# Shaping a minibinder against a Nonomuraea DUF3870 protein

A tyrosine stands on the β-sheet of the DUF3870 domain-containing protein from Nonomuraea, offering a binder both a ring to pack against and a hydroxyl for hydrogen bonding. Around it lie hydrophobic, small polar and charged side chains.

Target sequence: MTASLAERWHTAAMGARTSLIVVGYARVPRTSAVHGASEFLTVSLRIDRGTGVIIEVDSTAIAGMVRDWVSELLVGVNFADDIGPVLAEIDAHFLSNAAGSLKQAISDAWRRYAAYRSS

Starting 75-residue minibinder: SYLRAFHQYLVRVIKQAIARALQQGGPPVEQALAEASPGDTEEDIVDRIISITFYRVIDEVLGMDPDELRRRIAQ

A model of the two together, with the target as the first chain:
């Protein structure tokens, strides 16, 4: 084996120089299905620096299916664009009392990315 | 994946920092109190402490040397 786990990890971290990570969050209602042990919902996005396209997503949703759904929603979205369609997709297909928190966390990340772009 | 490991590390550090700030005080609490208005409730102050702590930790983690961050994530 010519590459160890540590070497593959280092290579992934070095690849981050062509992308950036944006993090957004929202408070979560205590009755929410995503509440778990967390008082907040966090979304981390890896974004291609050159295009603004989201290439990888993670979140604090406890259920793996929910995390996968959030990733499927966001991967491929150009985060420099209006995110209204993304928020509408959540309203239409994410039937959870945490939908508001998810929209807020994504909007928080979007505002941070917009600020980065303007700087 | 790297993003998954990074995210888990970030959330862990944020939770610890929030717990410390709410239980022991410190710079995020001092900042929240300095920014407070006469009409702010206790819940308003707590929310501000959480927000300040969240962004302080994000800035620290994202500004860290990549090799040091990798080592911390691996712990």
């Amino acid at each position: 084996m010519t590459a160890s786990l540590a070497e593959r990890w280092h290579t992934a971290a070095m690849g981050a120089r062509t992308s950036l990570i944006v993090v957004g969050y929202a408070r979560v209602p205590r009755t929410s299905a995503v509440h778990g042990a967390s008082e907040f919902l966090t979304v981390s996005l890896r974004i291609d620096r050159g295009t603004g396209v989201i290439i990888e997503v993670d979140s604090t949703a406890i259920a793996g299916m929910v995390r996968d759904w959030v990733s499927e929603l966001l991967v491929g979205v150009n985060f420099a664009d209006d995110i209204g369609p993304v928020l509408a997709e959540i309203d239409a297909h994410f039937l959870s009392n945490a939908a508001g928190s998810l929209k807020q966390a994504i909007s928080d990340a979007w505002r941070r990315y917009a600020a980065y772009r303007s700087s | 994946s790297y993003l998954r490991a990074f995210h888990q590390y970030l959330v862990r550090v944020i939770k610890q920092a929030i717990a410390r700030a709410l239980q022991q005080g410190g710079p995020p609490v001092e900042q929240a109190l300095a920014e407070a208005s006469p009409g702010d409730t206790e819940e308003d102050i707590v929310d501000r402490i959480i927000s300040i702590t969240f962004y302080r930790v994000i800035d620290e983690v994202l500004g860290m040397d990549p090799d040091e961050l990798r080592r911390r994530i691996a712990q």

The structures are predictions, and every binding outcome is inferred from them rather than measured.

The binder's first helix lies across the target's strands, while its third helix meets that tyrosine, Tyr25, and nearby charged residues. Each variant is made from, and compared with, the best design so far.

## The third helix and target Tyr25

The first variant is S51D+F54Y. Binder Ser51 hydrogen-bonds to target Tyr25, and binder Phe54 rests against target Tyr25, Phe40 and Thr42. Predicted binding after these substitutions is greatly improved, and both are carried forward. The two positions keep their contacts, while Asp51 adds a salt bridge to target Arg27 and Tyr54 a hydrogen bond to Thr42. Either addition could explain the gain.

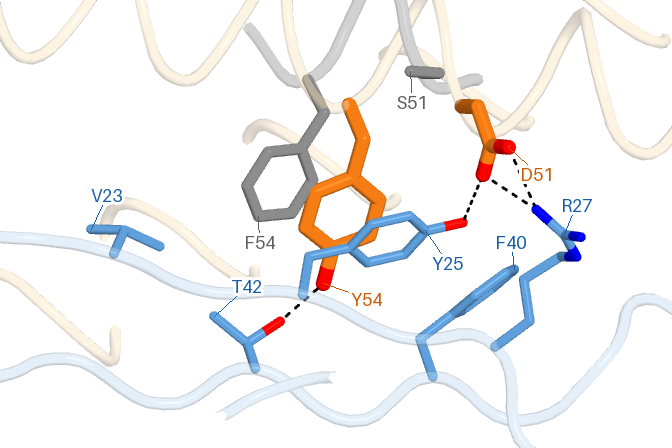
S51D and F54Y near target Tyr25, Arg27, Phe40 and Thr42, with old side chains gray, new ones orange and target residues blue. In every panel, a dashed line is a polar contact in that particular model; only those that persist from model to model count as bonds in the text.

In E43D+L62F, binder Glu43 starts without a steady partner, and Leu62 grazes target Ile21 and Val23. The pair is predicted to strongly disfavor complex formation. Phe62 settles against Val23, but binder Tyr54 loses its hold on target Thr42. The bulkier ring may disturb the seating of the third helix.

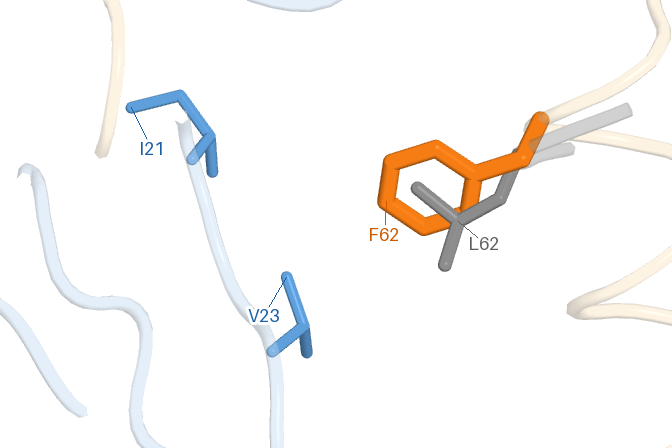
L62F beside target Ile21 and Val23.

## The first helix on the strands

L3E+H7L changes binder Leu3, which contacts target Ile21, Ser44, Glu56 and Val57, and binder His7, which lies against target Thr42 and Asp58 and hydrogen-bonds to Ser44 and the Ser59 backbone. The prediction is a far worse binder, with no reliable placement on the target. A carboxylate near Glu56 and a leucine unable to make side-chain hydrogen bonds are both plausible causes.

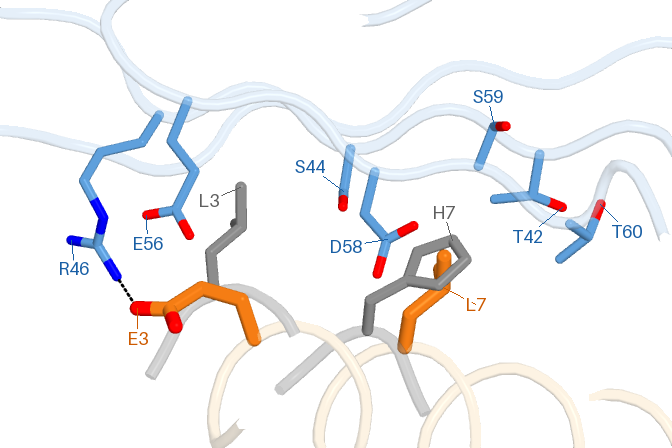
L3E and H7L with target Thr42, Ser44, Glu56, Asp58 and Ser59.

L3M+V11T replaces the same leucine along with binder Val11, which touches target Thr60. Modelled binding is sharply reduced. Met3 reaches target Leu45 and Arg46 but leaves Val57, Thr11 still touches Thr60, and binder Tyr54 parts from target Phe40. Flexible methionine may fit less snugly than leucine, or threonine's hydroxyl may be costly to bury.

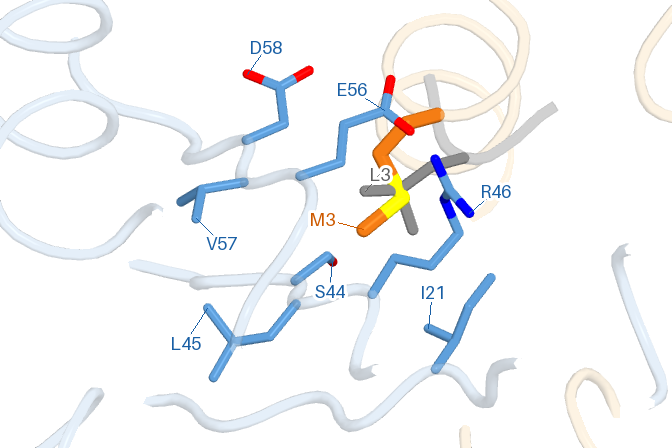
L3M among target Ile21, Ser44, Leu45, Arg46, Glu56 and Val57.

L3M+F6G combines that methionine with removal of the binder's Phe6 ring, which covers target Ile21 and Val23. This is expected to weigh heavily against complex formation. The binder shifts, and Gly6 only brushes target Trp9. Glycine gives up hydrophobic packing and tends to destabilize helices, although its effect cannot be separated from that of Met3.

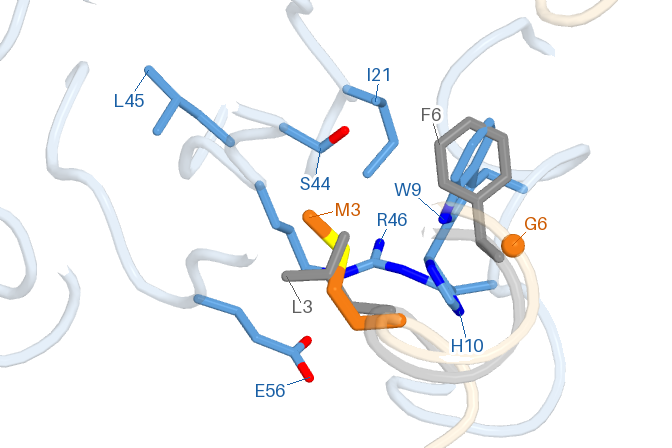
L3M and F6G with target Trp9, Ile21, Ser44 and Glu56.

## The aromatic patch and its surroundings

R4K+Y54L alters binder Arg4, which forms a salt bridge with target Asp58, and binder Tyr54, which contacts target Tyr25, Phe40 and Thr42. The computed result is a worse binder. Lys4 hardly reaches Asp58, Leu54 keeps only the two aromatic partners, and binder Tyr55 loses its hydrogen bond to target Asp108. Lost polar contacts on either helix could be responsible.

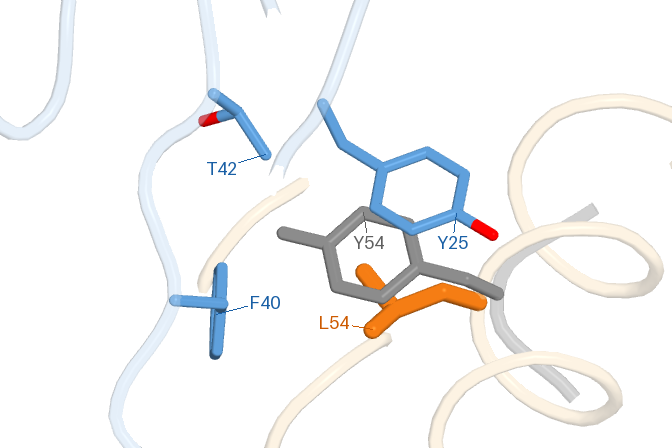
Y54L beside target Tyr25, Phe40 and Thr42.

F6W+D51L enlarges the binder ring over target Ile21 and Val23 and removes the carboxylate that engages target Tyr25 and Arg27. Predicted binding is greatly reduced, and no dependable arrangement of the complex emerges. Tryptophan may be too large for its site, while leucine cannot supply either polar interaction of Asp51.

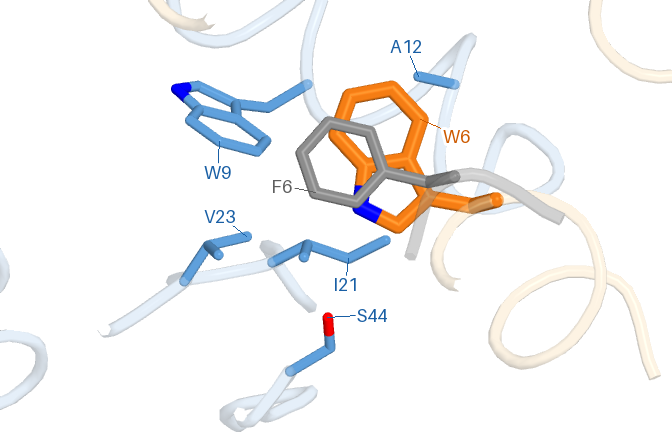
F6W with target Trp9, Ile21, Val23 and Ser44.

In I50T+Y54I, binder Ile50 initially skims target Tyr25, while Tyr54 packs against target Tyr25 and Phe40 and hydrogen-bonds to Thr42. The pair is predicted to strongly favor complex formation, and this variant, which retains Asp51, becomes the best design so far. Thr50 stays peripheral. Ile54 keeps both aromatic partners but releases Thr42, and binder His7 now hydrogen-bonds to target Thr42 and Asp58. A compact isoleucine may suit the aromatic patch while leaving room for the histidine, though this variant alone cannot apportion the credit.

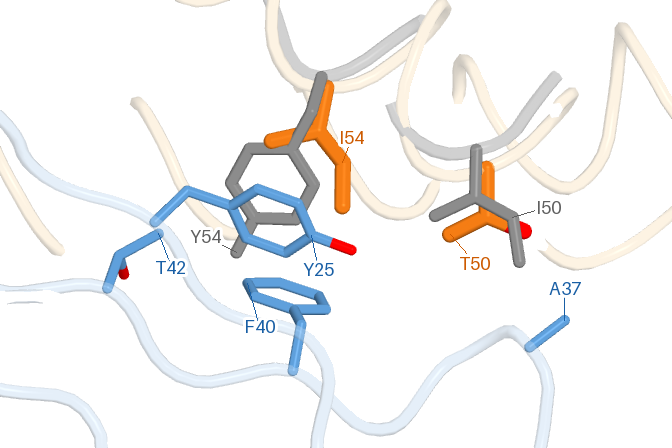
I50T and Y54I near target Tyr25, Ala37, Phe40 and Thr42.

## The arginine loop and the polar strand surface

D47Y+R70Y replaces binder Asp47, now lying against target Arg27 and paired with Arg30, and binder Arg70, which has no steady contact from the fourth helix. The model gives a worse binder. Tyr70 reaches target Trp9 and Tyr47 still touches Arg27, but the salt bridges from binder positions 47 and 51 both disappear. The added packing probably fails to repay that loss.

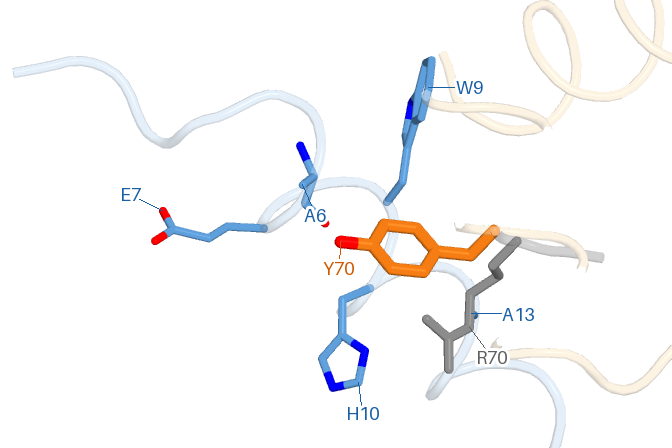
R70Y near target Ala6, Trp9, His10 and Ala13.

H7N+D47T changes that aspartate together with binder His7, which sits among target Thr42, Ser44, Asp58 and Ser59. Computed binding falls steeply. Asn7 hydrogen-bonds to the first three but packs only against Asp58, and Thr47 loses the salt bridge to target Arg30. Hydrogen bonds alone apparently cannot make up for the missing ring and charge.

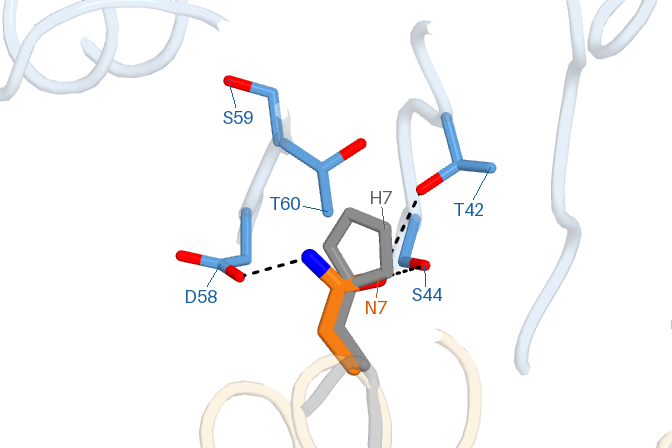
H7N near target Thr42, Ser44 and Asp58, with the old binder laid onto the new pose.

L3F+I54V enlarges binder Leu3, nestled against target Ile21, Ser44, Leu45 and Glu56 through Asp58, and trims binder Ile54, which spans target Tyr25 and Phe40. The combination is expected to disfavor complex formation. Phe3 adds target Arg46, but Val54 loses Phe40, and binder Ser1 and His7 lose hydrogen bonds to target Glu56 and Thr42, respectively. Crowding at one site or underfilling at the other could account for this.

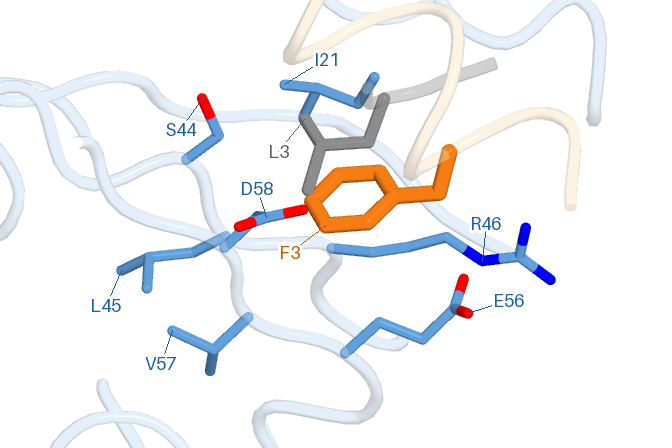
L3F among target Ile21, Ser44, Leu45, Arg46 and Glu56.

I14T+D51R affects binder Ile14, which touches target Phe40, and binder Asp51, the partner of target Tyr25 and Arg27. The prediction is a much worse binder. Thr14 still meets Phe40, while Arg51 leans on Tyr25 with neither the hydrogen bond nor the salt bridge. Positive charge beside Arg27 is a likely penalty, and the more polar Thr14 may add to it.

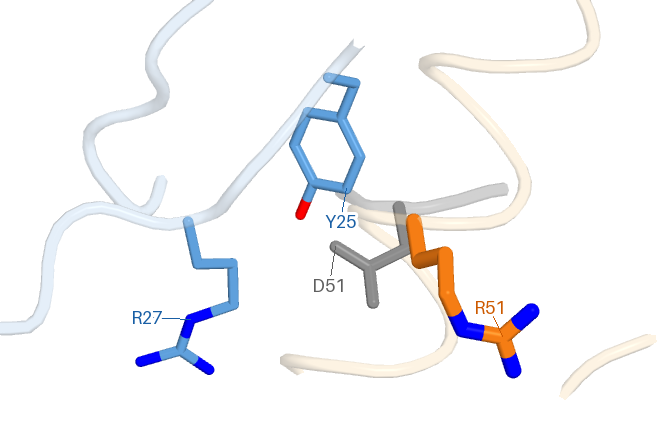
D51R beside target Tyr25 and Arg27.

## The hydrophobic contacts and the charged rim

F6I+E43W exchanges the binder ring over target Ile21 and Val23, along with binder Glu43, which in the best design so far forms a salt bridge with target Arg30. Modelled binding is reduced. Ile6 scarcely reaches Ile21, and Trp43 lies against Arg30 without pairing its charge. Poorer hydrophobic coverage and the lost salt bridge may each contribute.

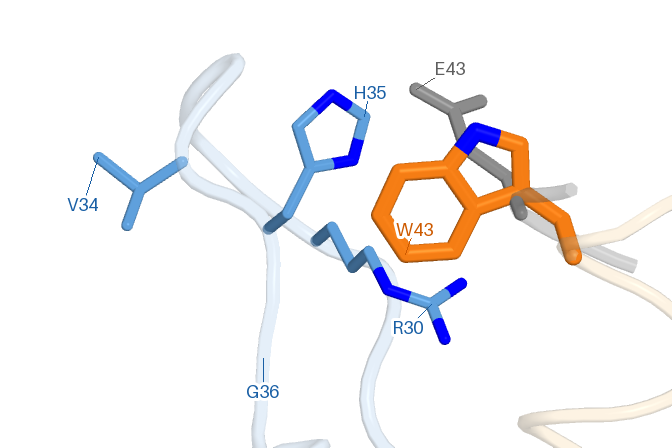
E43W near target Arg30, Val34, His35 and Gly36.

L3A+E43T shortens binder Leu3, with its broad footing on the strands, and Glu43, the partner of target Arg30. These substitutions are predicted to strongly disfavor complex formation. Ala3 contacts only target Glu56, and Thr43 has no lasting partner. Alanine probably leaves the leucine's site underfilled, compounding the loss of a charge pair.

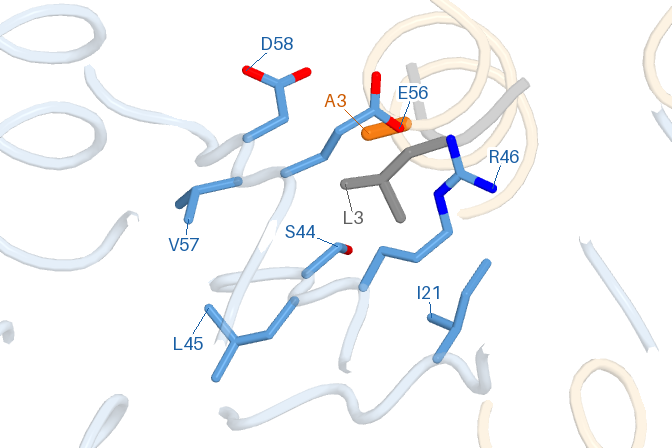
L3A with target Ile21, Ser44, Leu45, Glu56 and Val57.

E30A+T50I changes binder Glu30, on the second helix without a steady target contact, and Thr50, at the fringe of target Tyr25. The model shows essentially no change in binding, and the variant is not carried forward. Ala30 remains uninvolved, and Ile50 only grazes target Tyr25 and Arg30. Since restoring Ile50 seems to matter little, Y54I probably supplied most of the earlier gain.

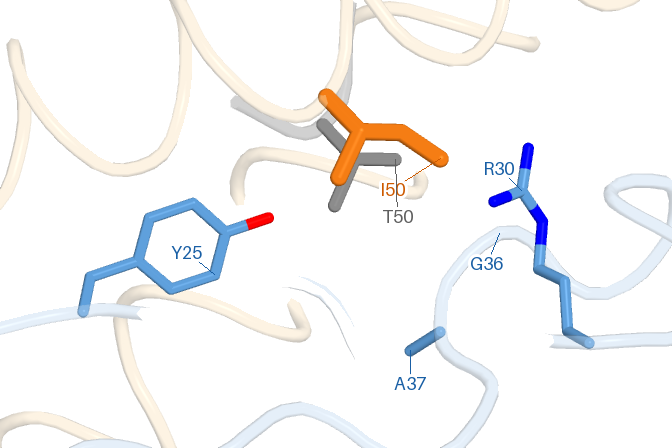
T50I near target Tyr25, Arg30, Gly36 and Ala37.

E43D+I54F shortens the binder glutamate paired with target Arg30 and puts the original ring in place of Ile54, against target Tyr25 and Phe40. Predicted binding is reduced. Asp43 touches Arg30 without a salt bridge, and Phe54 reaches target Thr42 as binder His7 loses its hydrogen bond there. The acid may be too short, and the ring may compete with the histidine for Thr42.

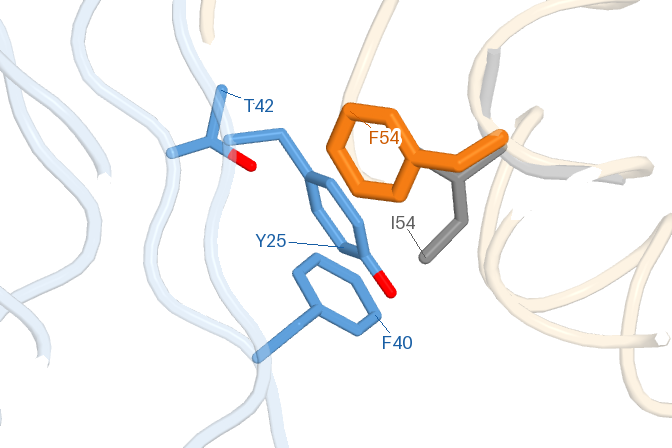
I54F beside target Tyr25, Phe40 and Thr42.

S37D+Y55H alters binder Ser37, a loop residue with no steady partner, and binder Tyr55, which rests on target Tyr25 and hydrogen-bonds to Asp108. The pair is expected to disfavor complex formation. Asp37 finds no partner either, and His55 keeps Tyr25 but loses Asp108, probably because histidine lacks the reach of tyrosine.

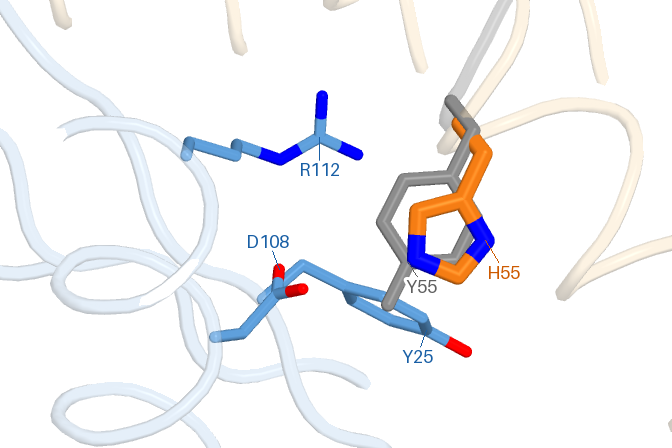
Y55H with target Tyr25, Asp108 and Arg112.

## The whole interface

The best design overall differs from the start by I50T+S51D+F54I and is predicted to bind far better.

Final sequence: SYLRAFHQYLVRVIKQAIARALQQGGPPVEQALAEASPGDTEEDIVDRITDITIYRVIDEVLGMDPDELRRRIAQ

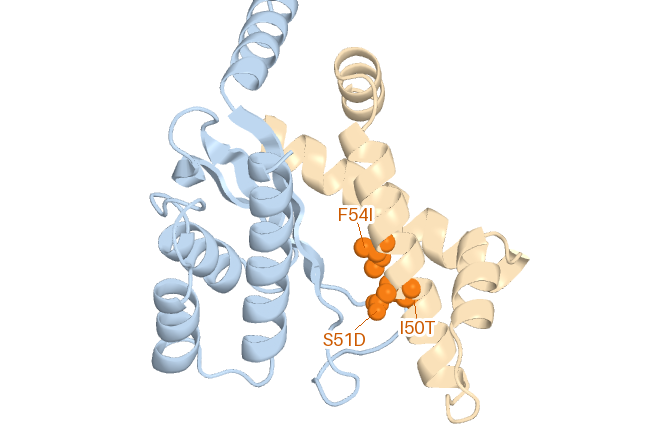
The final complex, with the target pale blue, the binder pale orange and the side chains of I50T, S51D and F54I as orange spheres.

Because the substitutions come in pairs, preferences at single positions remain inferences. On the binder's first helix, the predictions favor leucine at position 3 against the strands, phenylalanine at 6 over target Ile21 and Val23, and histidine at 7, which combines ring packing with hydrogen bonds to target Thr42 and Asp58.

On the third helix, they favor aspartate at 51 to engage target Tyr25 and Arg27, isoleucine at 54 to span target Tyr25 and Phe40 while leaving Thr42 accessible, and tyrosine at 55 to reach target Asp108. Binder Glu43 and Asp47 complement target Arg30, whereas position 50 accepts either threonine or isoleucine.

The predictions argue against shrinking or enlarging the side chains at binder positions 3 and 6, adding bulk at 62, and removing or reversing the negative charges that face the target's arginine loop. Extra contacts appear to be worth little when they come at the cost of this close fit and charge pairing.